User: The target is Immunity protein 26, from Bacteria.
Target sequence: MELRTNLQYLKKSNKAPRPGDVFVLRPPTDRYLFGRVIGVDLQFPKAPMSGAMLVYIYSVEREDKQPPLDELTPDRLLVPPIYTNKKGWTVGIFETVLHRELERADELERYCFWDGLRKKYVNEEREVLPQRFEPCGTWGLVSYRMLDDMVSDALGIERAPEHPNDNRND
Starting binder sequence: MLTIEYSLLDPPTINIEYDGDLEKIKKIIKKNFGLDTAIFGRQVKVELDSKQQVKDLIKILKKKFKVA

The predicted pose of the binder on its target:
Amino acid sequence: MELRTNLQYLKKSNKAPRPGDVFVLRPPTDRYLFGRVIGVDLQFPKAPMSGAMLVYIYSVEREDKQPPLDELTPDRLLVPPIYTNKKGWTVGIFETVLHRELERADELERYCFWDGLRKKYVNEEREVLPQRFEPCGTWGLVSYRMLDDMVSDALGIERAPEHPNDNRND
Amino acid sequence: MLTIEYSLLDPPTINIEYDGDLEKIKKIIKKNFGLDTAIFGRQVKVELDSKQQVKDLIKILKKKFKVA
């Protein structure tokens, strides 16, 4: 089945991502973006669904896959923190390019997510917050296709079209 | 076509991705279980009251949709 994402194919991998992994994404802009794995195999209530990963995607761009590690900081996120699964790696739109152990400075000190089921803002342990603060993400397991939409919106490009196998007019 | 991710852990949860009308999915869940859902992006999420309800919802969805 062909991928229908703006993020371009890089390399498939079934290797389990680890906290501290740095990965690349390739939007259709001739530049690379970078992401960081912050947590893996998180269990509810530390994730909206047990087994989820937490990742950052940075606003930093380069012409090659060499991550500028000193610039990959939590104050330079392109999109809010994302809970997702490993399918971005297995379909090949994320490619791990190095691993570096996380330090405290690599992680946000606090988190805000919109919990659409409870209609409340919650932190990374699903505890209710007194008010919204930025960056504010979604309390939900984000698919690689939704992640692609989020990155596309942040870059000001049109979202990828619907999946070809979901043609509504047979 | 639906893509389904689910957990039978506490709480039992289903996350459904669908390129079509997500309100159709929301209505099915409300009709069969009386539960509200969250819609985000191309996805619908619901927390169910039991592991059996997770299994029942998957069965219902497989009857009405092509599931990947």
The structures and binding outcomes discussed here all come from computer prediction, not from laboratory measurement. The first variant carries one mutation, D to S at position 19 of the binder. What does it do?

Model: D19 sits in a binder loop, where it forms a salt bridge with the target's R145, packs against E162 and hydrogen-bonds to the backbone of H163. The mutation is predicted to be tolerated, with binding about level, so the starting design stays the current lead. S19 still packs on E162, and now also on D166, with hydrogen bonds to N167 and to the backbone of D166. These new polar contacts probably make up for the lost charge pair.

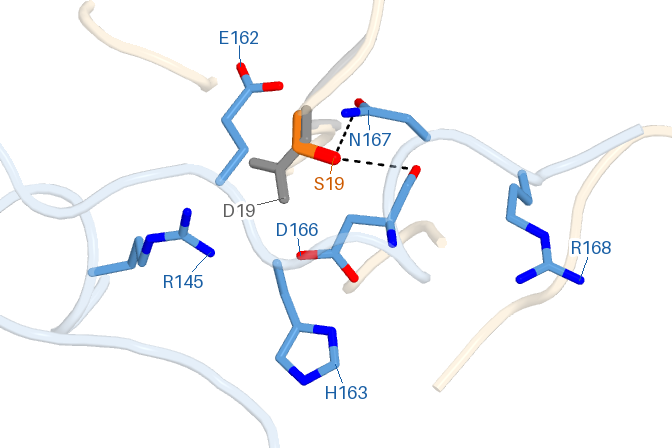
D19S in close-up, with the old side chain in gray, the new one in orange and the target's R145, E162, H163, D166, N167 and R168 in blue. These views use one predicted model apiece and draw its polar contacts as dashes; the text goes by what most predictions agree on, which may be fewer bonds.

User: Next, two neighbouring loop mutations together: L to K at position 9 and D to N at position 10. What were those residues doing?

Model: Little. L9 brushes the target's Q43 and S50, and D10 grazes F44. Together the mutations are predicted to boost binding, and this variant becomes the current lead. K9 now hydrogen-bonds to Q43, while N10 touches F44 as lightly as D10 did. A polar side chain probably suits this polar patch better than a greasy one, though the two mutations are not tested apart.

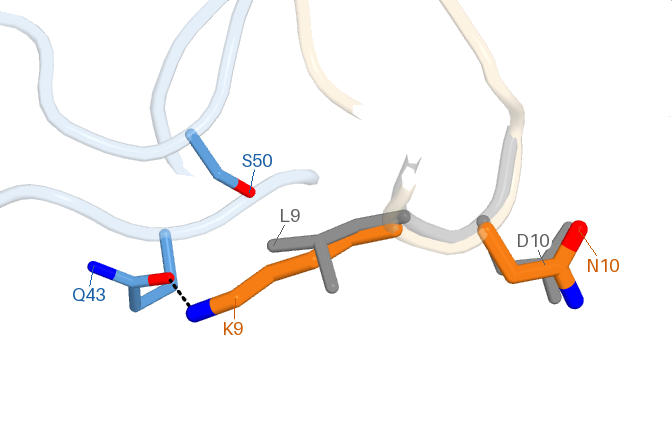
L9K and D10N in close-up, with the target's Q43 and S50.

User: What about Y to L at position 6, in the first strand, combined with K to A at position 64, in the second helix?

Model: Y6 makes only slight contact with the target's M49, and K64 has no lasting contact with the target. Even so, the pair is predicted to be severely damaging, and the current lead stands. The model finds no bound arrangement it can trust. Such small contacts don't explain so large a loss. Losing the big aromatic ring of Y6 may disturb the binder's own fold, but the pairing leaves that open.

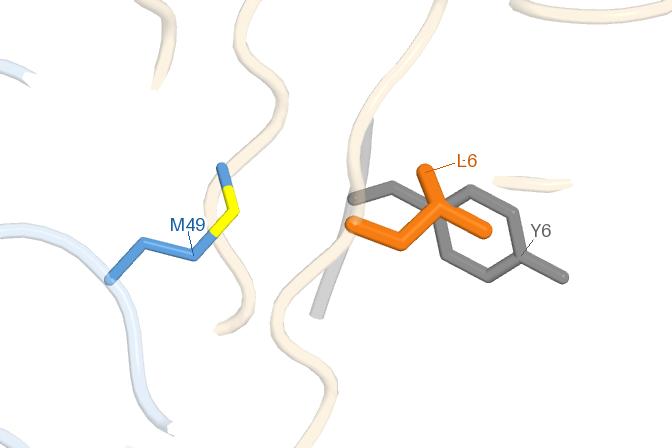
Y6L in close-up, with the variant laid onto the earlier design's pose and the target's M49 shown.

User: Consider a single mutation in the loop before position 19: Y to H at position 18.

Model: Y18 only skims the target's R168. Predicted binding is far weaker with histidine, so the lead is unchanged. H18 has no lasting contact, the binder shifts, and the binder's Q43 loses its hydrogen bonds to the backbone of the target's L141 and S143. Histidine's smaller, more polar ring may be a poor stand-in for tyrosine here, but the direct contacts alone don't account for the size of the drop.

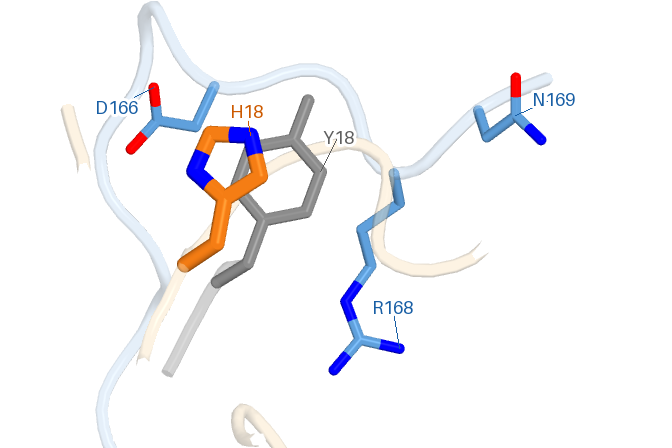
Y18H in close-up, with the target's D166, R168 and N169.

User: And F to Y at position 65, near the end of the chain?

Model: F65 has no steady contact with the target. The mutation is predicted to leave affinity about the same, and the current lead is kept. Y65 does pack against the target's N169. The change only adds a hydroxyl to an aromatic ring, and one extra contact at the edge probably counts for little.

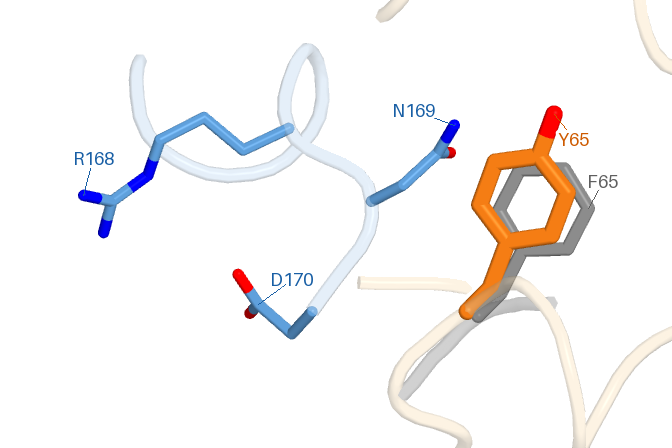
F65Y in close-up, with the target's R168, N169 and D170.

User: Now two strand mutations at once: A to T at position 38 and Q to D at position 43.

Model: A38 packs against the target's G116 and L117. Q43 hydrogen-bonds to the S143 side chain and to the backbone of L141 and S143. The double mutation is predicted to destabilize the complex badly, and the lead does not change. No dependable pose emerges, so there are no new contacts to read. Aspartate is shorter than glutamine and charged, so it may not keep Q43's bonds, but threonine's share is unknown.

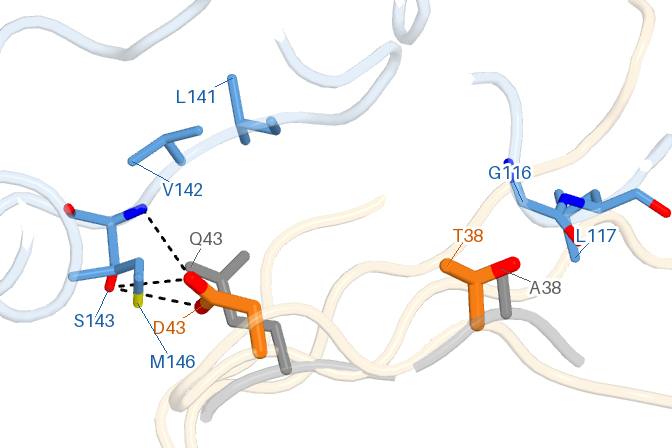
A38T and Q43D in close-up, with the target's G116, L117, L141, V142, S143 and M146.

User: How about T to D at position 37 with R to F at position 42, both in loops?

Model: T37 lightly touches the target's L117. R42 forms a salt bridge with D149, though it also lies near the like-charged R145. This variant is expected to reduce affinity sharply, so it is not carried forward. F42 packs on G116 and L117, D37 grazes N85, N167 and R168, and the binder settles in a different pose. Phenylalanine cannot replace arginine's charge, which may contribute, but the two mutations can't be separated.

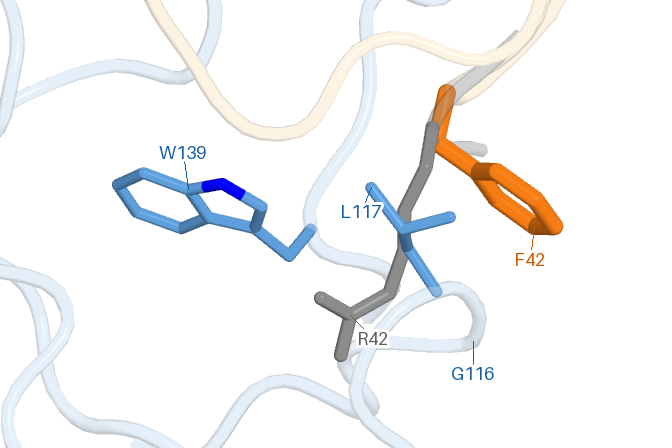
R42F in close-up, with the old binder laid onto the new pose and the target's G116, L117 and W139 shown.

User: Take S to T at position 7, in the first strand, and G to W at position 41, in a loop.

Model: S7 lightly touches the target's M49 and S50, and G41 just reaches M146. Together the mutations are predicted to diminish binding greatly, and the current lead remains. Yet the contacts grow: T7 packs on M49, W41 on M146, D149 and M150, and the binder's Q43 on M146. Contacts therefore don't explain the result. Glycine is small and flexible, so a bulky tryptophan may strain the loop.

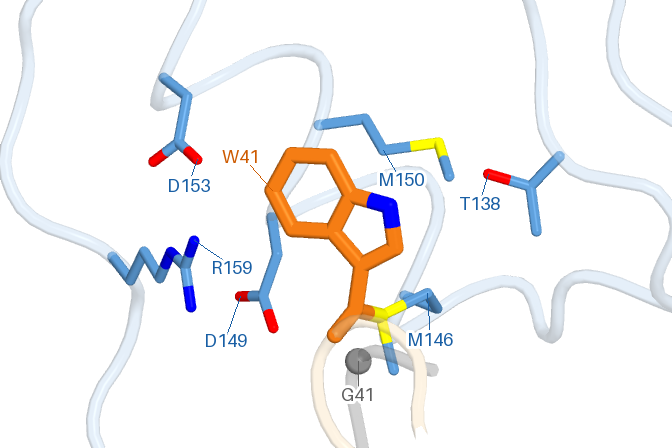
G41W in close-up, with the target's T138, M146, D149, M150, D153 and R159.

User: Try position 38 alone, A to Y.

Model: A38 packs on the target's G116 and L117. Predicted binding is weaker with tyrosine, and the lead holds its place. Y38 keeps both contacts and adds W114 and T138. Elsewhere, though, the binder's T13 loses its packing on M49, F40 its packing on G140, and Q43 its hydrogen bond to the backbone of S143. The large ring probably crowds a site that suits a small residue.

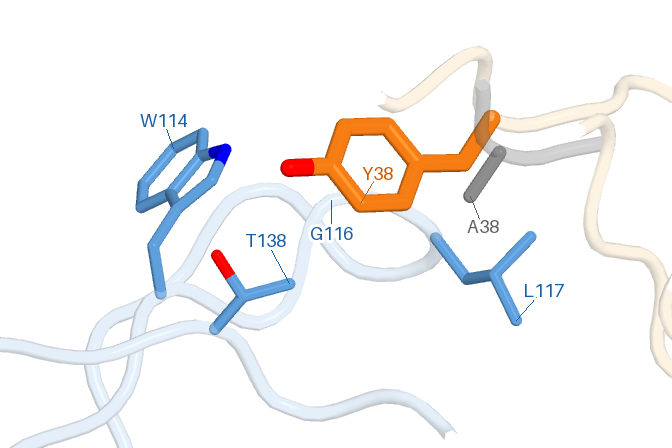
A38Y in close-up, with the target's W114, G116, L117 and T138.

User: What happens with N to E at position 10 and D to N at position 19?

Model: N10 barely meets the target's F44. D19 has its salt bridge with R145 but also sits against the like-charged D166. The pair is predicted to be tolerated, with no real change, so the lead carries on as before. E10 still only grazes F44, while N19 packs on E162 and D166 and hydrogen-bonds to D166. Easing the repulsion near D166 may offset the lost salt bridge.

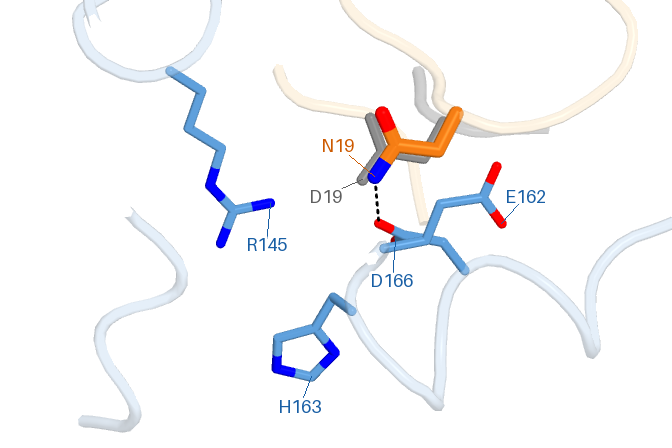
D19N in close-up, with the target's R145, E162, H163 and D166.

User: Next is E to D at position 17, in the second strand.

Model: E17 hydrogen-bonds to the target's S143 and packs on R145. This mutation alone is predicted to be advantageous, and the variant becomes the current lead. D17 keeps the S143 bond and packs on S143 too. Around it, the binder's E5 gains a hydrogen bond to N85 and R42 packs on R145 and M146, while the salt bridges from D19 to R145 and from R42 to D149 are lost. The shorter acid probably fits closer to S143.

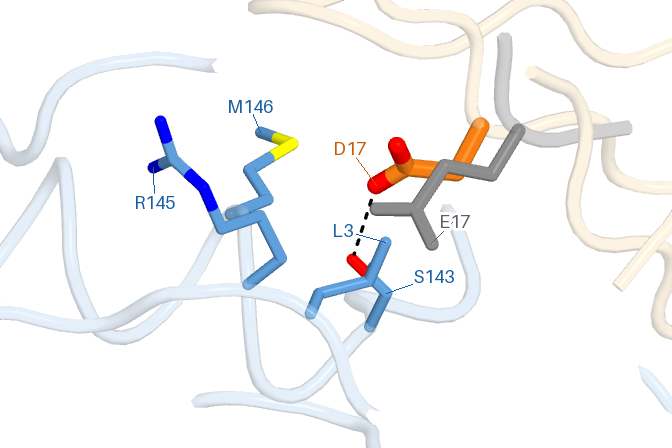
E17D in close-up, with the target's L3, S143, R145 and M146.

User: On that lead, combine Y to W at position 18 with D to S at position 19.

Model: Y18 has no steady contact at this point, and D19 packs on the target's E162 despite their like charges. The double mutation is predicted to stabilize the complex, so it is the new current lead. W18 lightly touches D166 and N167, and S19 packs on E162 and hydrogen-bonds to it. Removing a negative charge beside E162 may help. D19S alone was neutral in the starting design, so W18 or the combination may matter, but W18 is not tested alone.

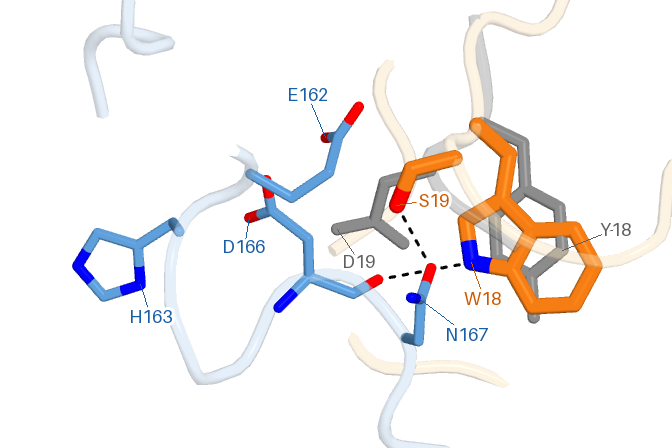
Y18W and D19S in close-up, with the target's E162, H163, D166 and N167.

User: What if E becomes K at position 5 and F becomes L at position 40, both in strands?

Model: E5 forms a salt bridge with the target's K87 and packs on L141. F40 packs on T138, G140, L141 and M146. The variant is predicted to be highly damaging, leaving the lead where it was. The model yields no credible complex. K5 would bring a positive charge toward K87, a likely source of repulsion, though the smaller L40 may also contribute.

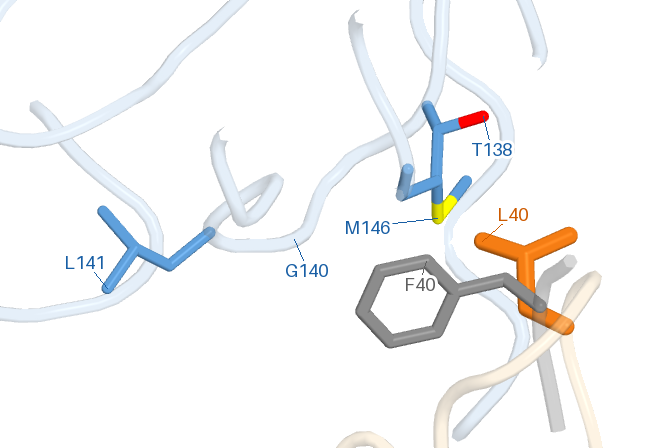
F40L in close-up, with the variant laid onto the earlier design's pose and the target's T138, G140, L141 and M146 shown.

User: And D to L at position 17 with R to W at position 42?

Model: D17 hydrogen-bonds to the target's S143. R42 packs on R145 and M146 and forms a salt bridge with E162. Affinity is expected to fall steeply, and the current lead survives. Again the predicted placement can't be relied on. Neither new side chain carries a charge, and leucine cannot hydrogen-bond to S143, so lost polar contacts are a plausible cause, with the blame unassigned.

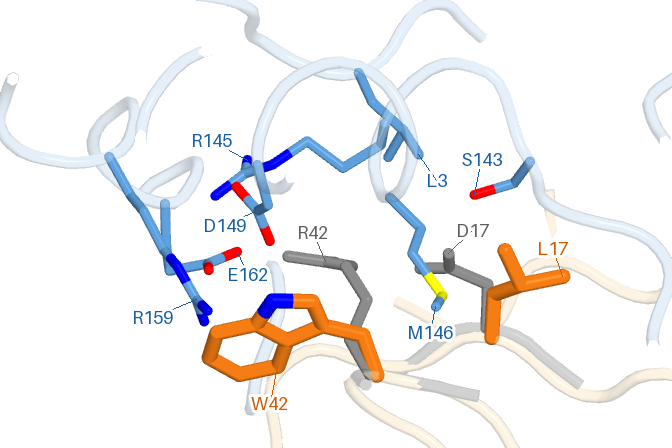
D17L and R42W in close-up, with the variant laid onto the earlier design's pose and the target's L3, S143, R145, M146, D149, R159 and E162 shown.

User: Position 5 again, this time E to D by itself.

Model: E5 has its salt bridge with the target's K87 and its packing on L141. The mutation is predicted to be neutral, so the lead is retained. D5 keeps both contacts and adds a hydrogen bond to N85, and the binder's N15 now packs on L141. The negative charge is preserved, which probably explains why the shorter side chain is accepted.

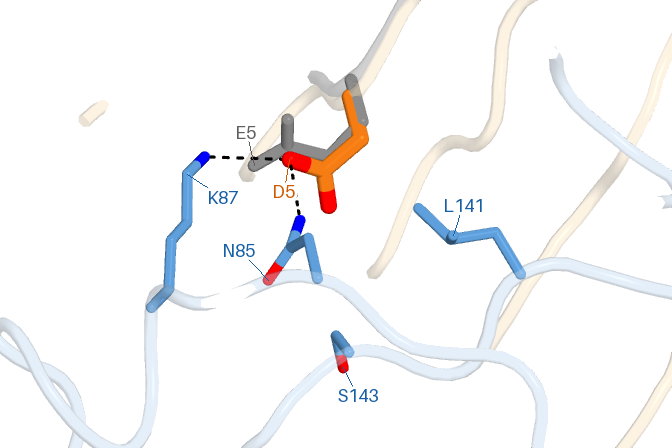
E5D in close-up, with the target's N85, K87, L141 and S143.

User: And the same E to D at position 5, joined by P to Q at position 11, in a loop?

Model: E5 is as just described, and P11 packs on the target's F44. Predicted binding is stronger for the pair, which becomes the current lead. D5 makes the same contacts as before, and Q11 still packs on F44. Nearby, the binder's N10 gains hydrogen bonds to Q43 and S50, while K9 loses its packing on S50. Since E5D alone was neutral, the gain seems to need P11Q, perhaps because replacing a rigid proline lets the loop adjust. P11Q alone is untested.

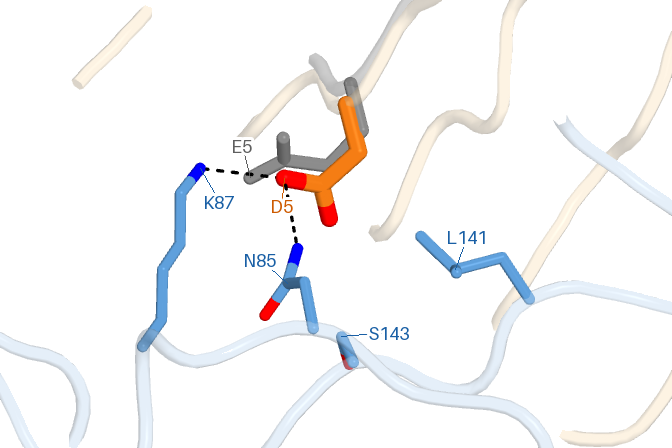
E5D in close-up, from the variant that also carries P11Q, with the target's N85, K87, L141 and S143.

User: Now W to H at position 18 with R to K at position 42.

Model: W18 has no steady contact with the target, while R42 packs on R145 and M146 and pairs with E162. The two mutations are predicted to be severely damaging, and the lead keeps its position. No trustworthy pose results. K42 keeps the positive charge, so charge loss can't be the cause there. Histidine also did badly at position 18 on its own, which makes it a suspect, but the contacts don't settle the matter.

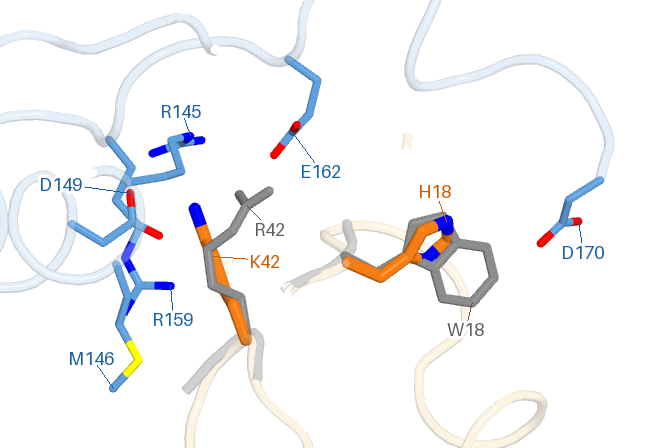
W18H and R42K in close-up, with the variant laid onto the earlier design's pose and the target's R145, M146, D149, R159, E162 and D170 shown.

User: Which design finishes best, and what does this target want from a binder?

Model: The best is the variant that joined E5D and P11Q, which also carries L9K, D10N, E17D, Y18W and D19S. Its predicted binding is far stronger than the starting design's.
Final binder sequence: MLTIDYSLKNQPTINIDWSGDLEKIKKIIKKNFGLDTAIFGRQVKVELDSKQQVKDLIKILKKKFKVA

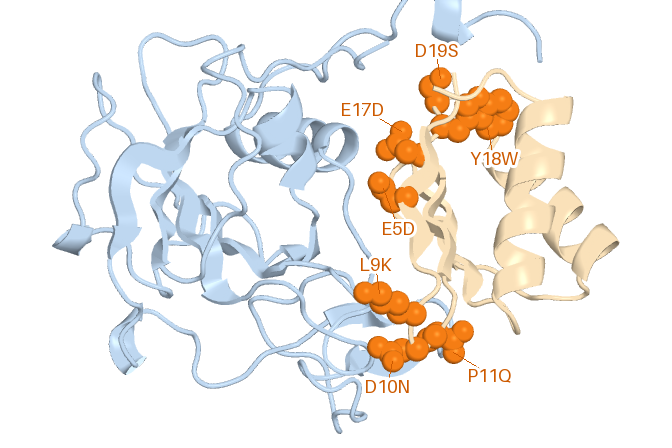
The whole final complex, with the target in pale blue, the binder in pale orange and the side chains that differ from the start as orange spheres.

User: And the lessons, position by position?

Model: The predictions favor an acid at position 5, facing the target's K87, where D and E do about equally well. At position 17 they favor D over E, beside S143. Position 40 holds a phenylalanine against T138, G140, L141 and M146, and position 43 a glutamine that bonds to L141 and S143. Their replacements failed only in pairs, so the need for those exact residues is likely rather than shown.

Position 38 wants a small side chain against G116 and L117, since tyrosine alone weakens predicted binding. Arginine looks best at 42, as F, W and K all came with large losses, but always beside another mutation. K45, which packs on L117, and E47, which pairs with R126, also belong to the interface but were never varied.

In the loop at 9 to 11, facing Q43, F44 and S50, polar side chains are favored. Position 18 favors a large aromatic such as Y or W and disfavors histidine, while 19 accepts D, N or S, so a charge isn't needed there. The predictions advise against bulk at 38 and probably at 41, and against a positive charge near K87. They also warn that added contacts don't guarantee stronger predicted binding.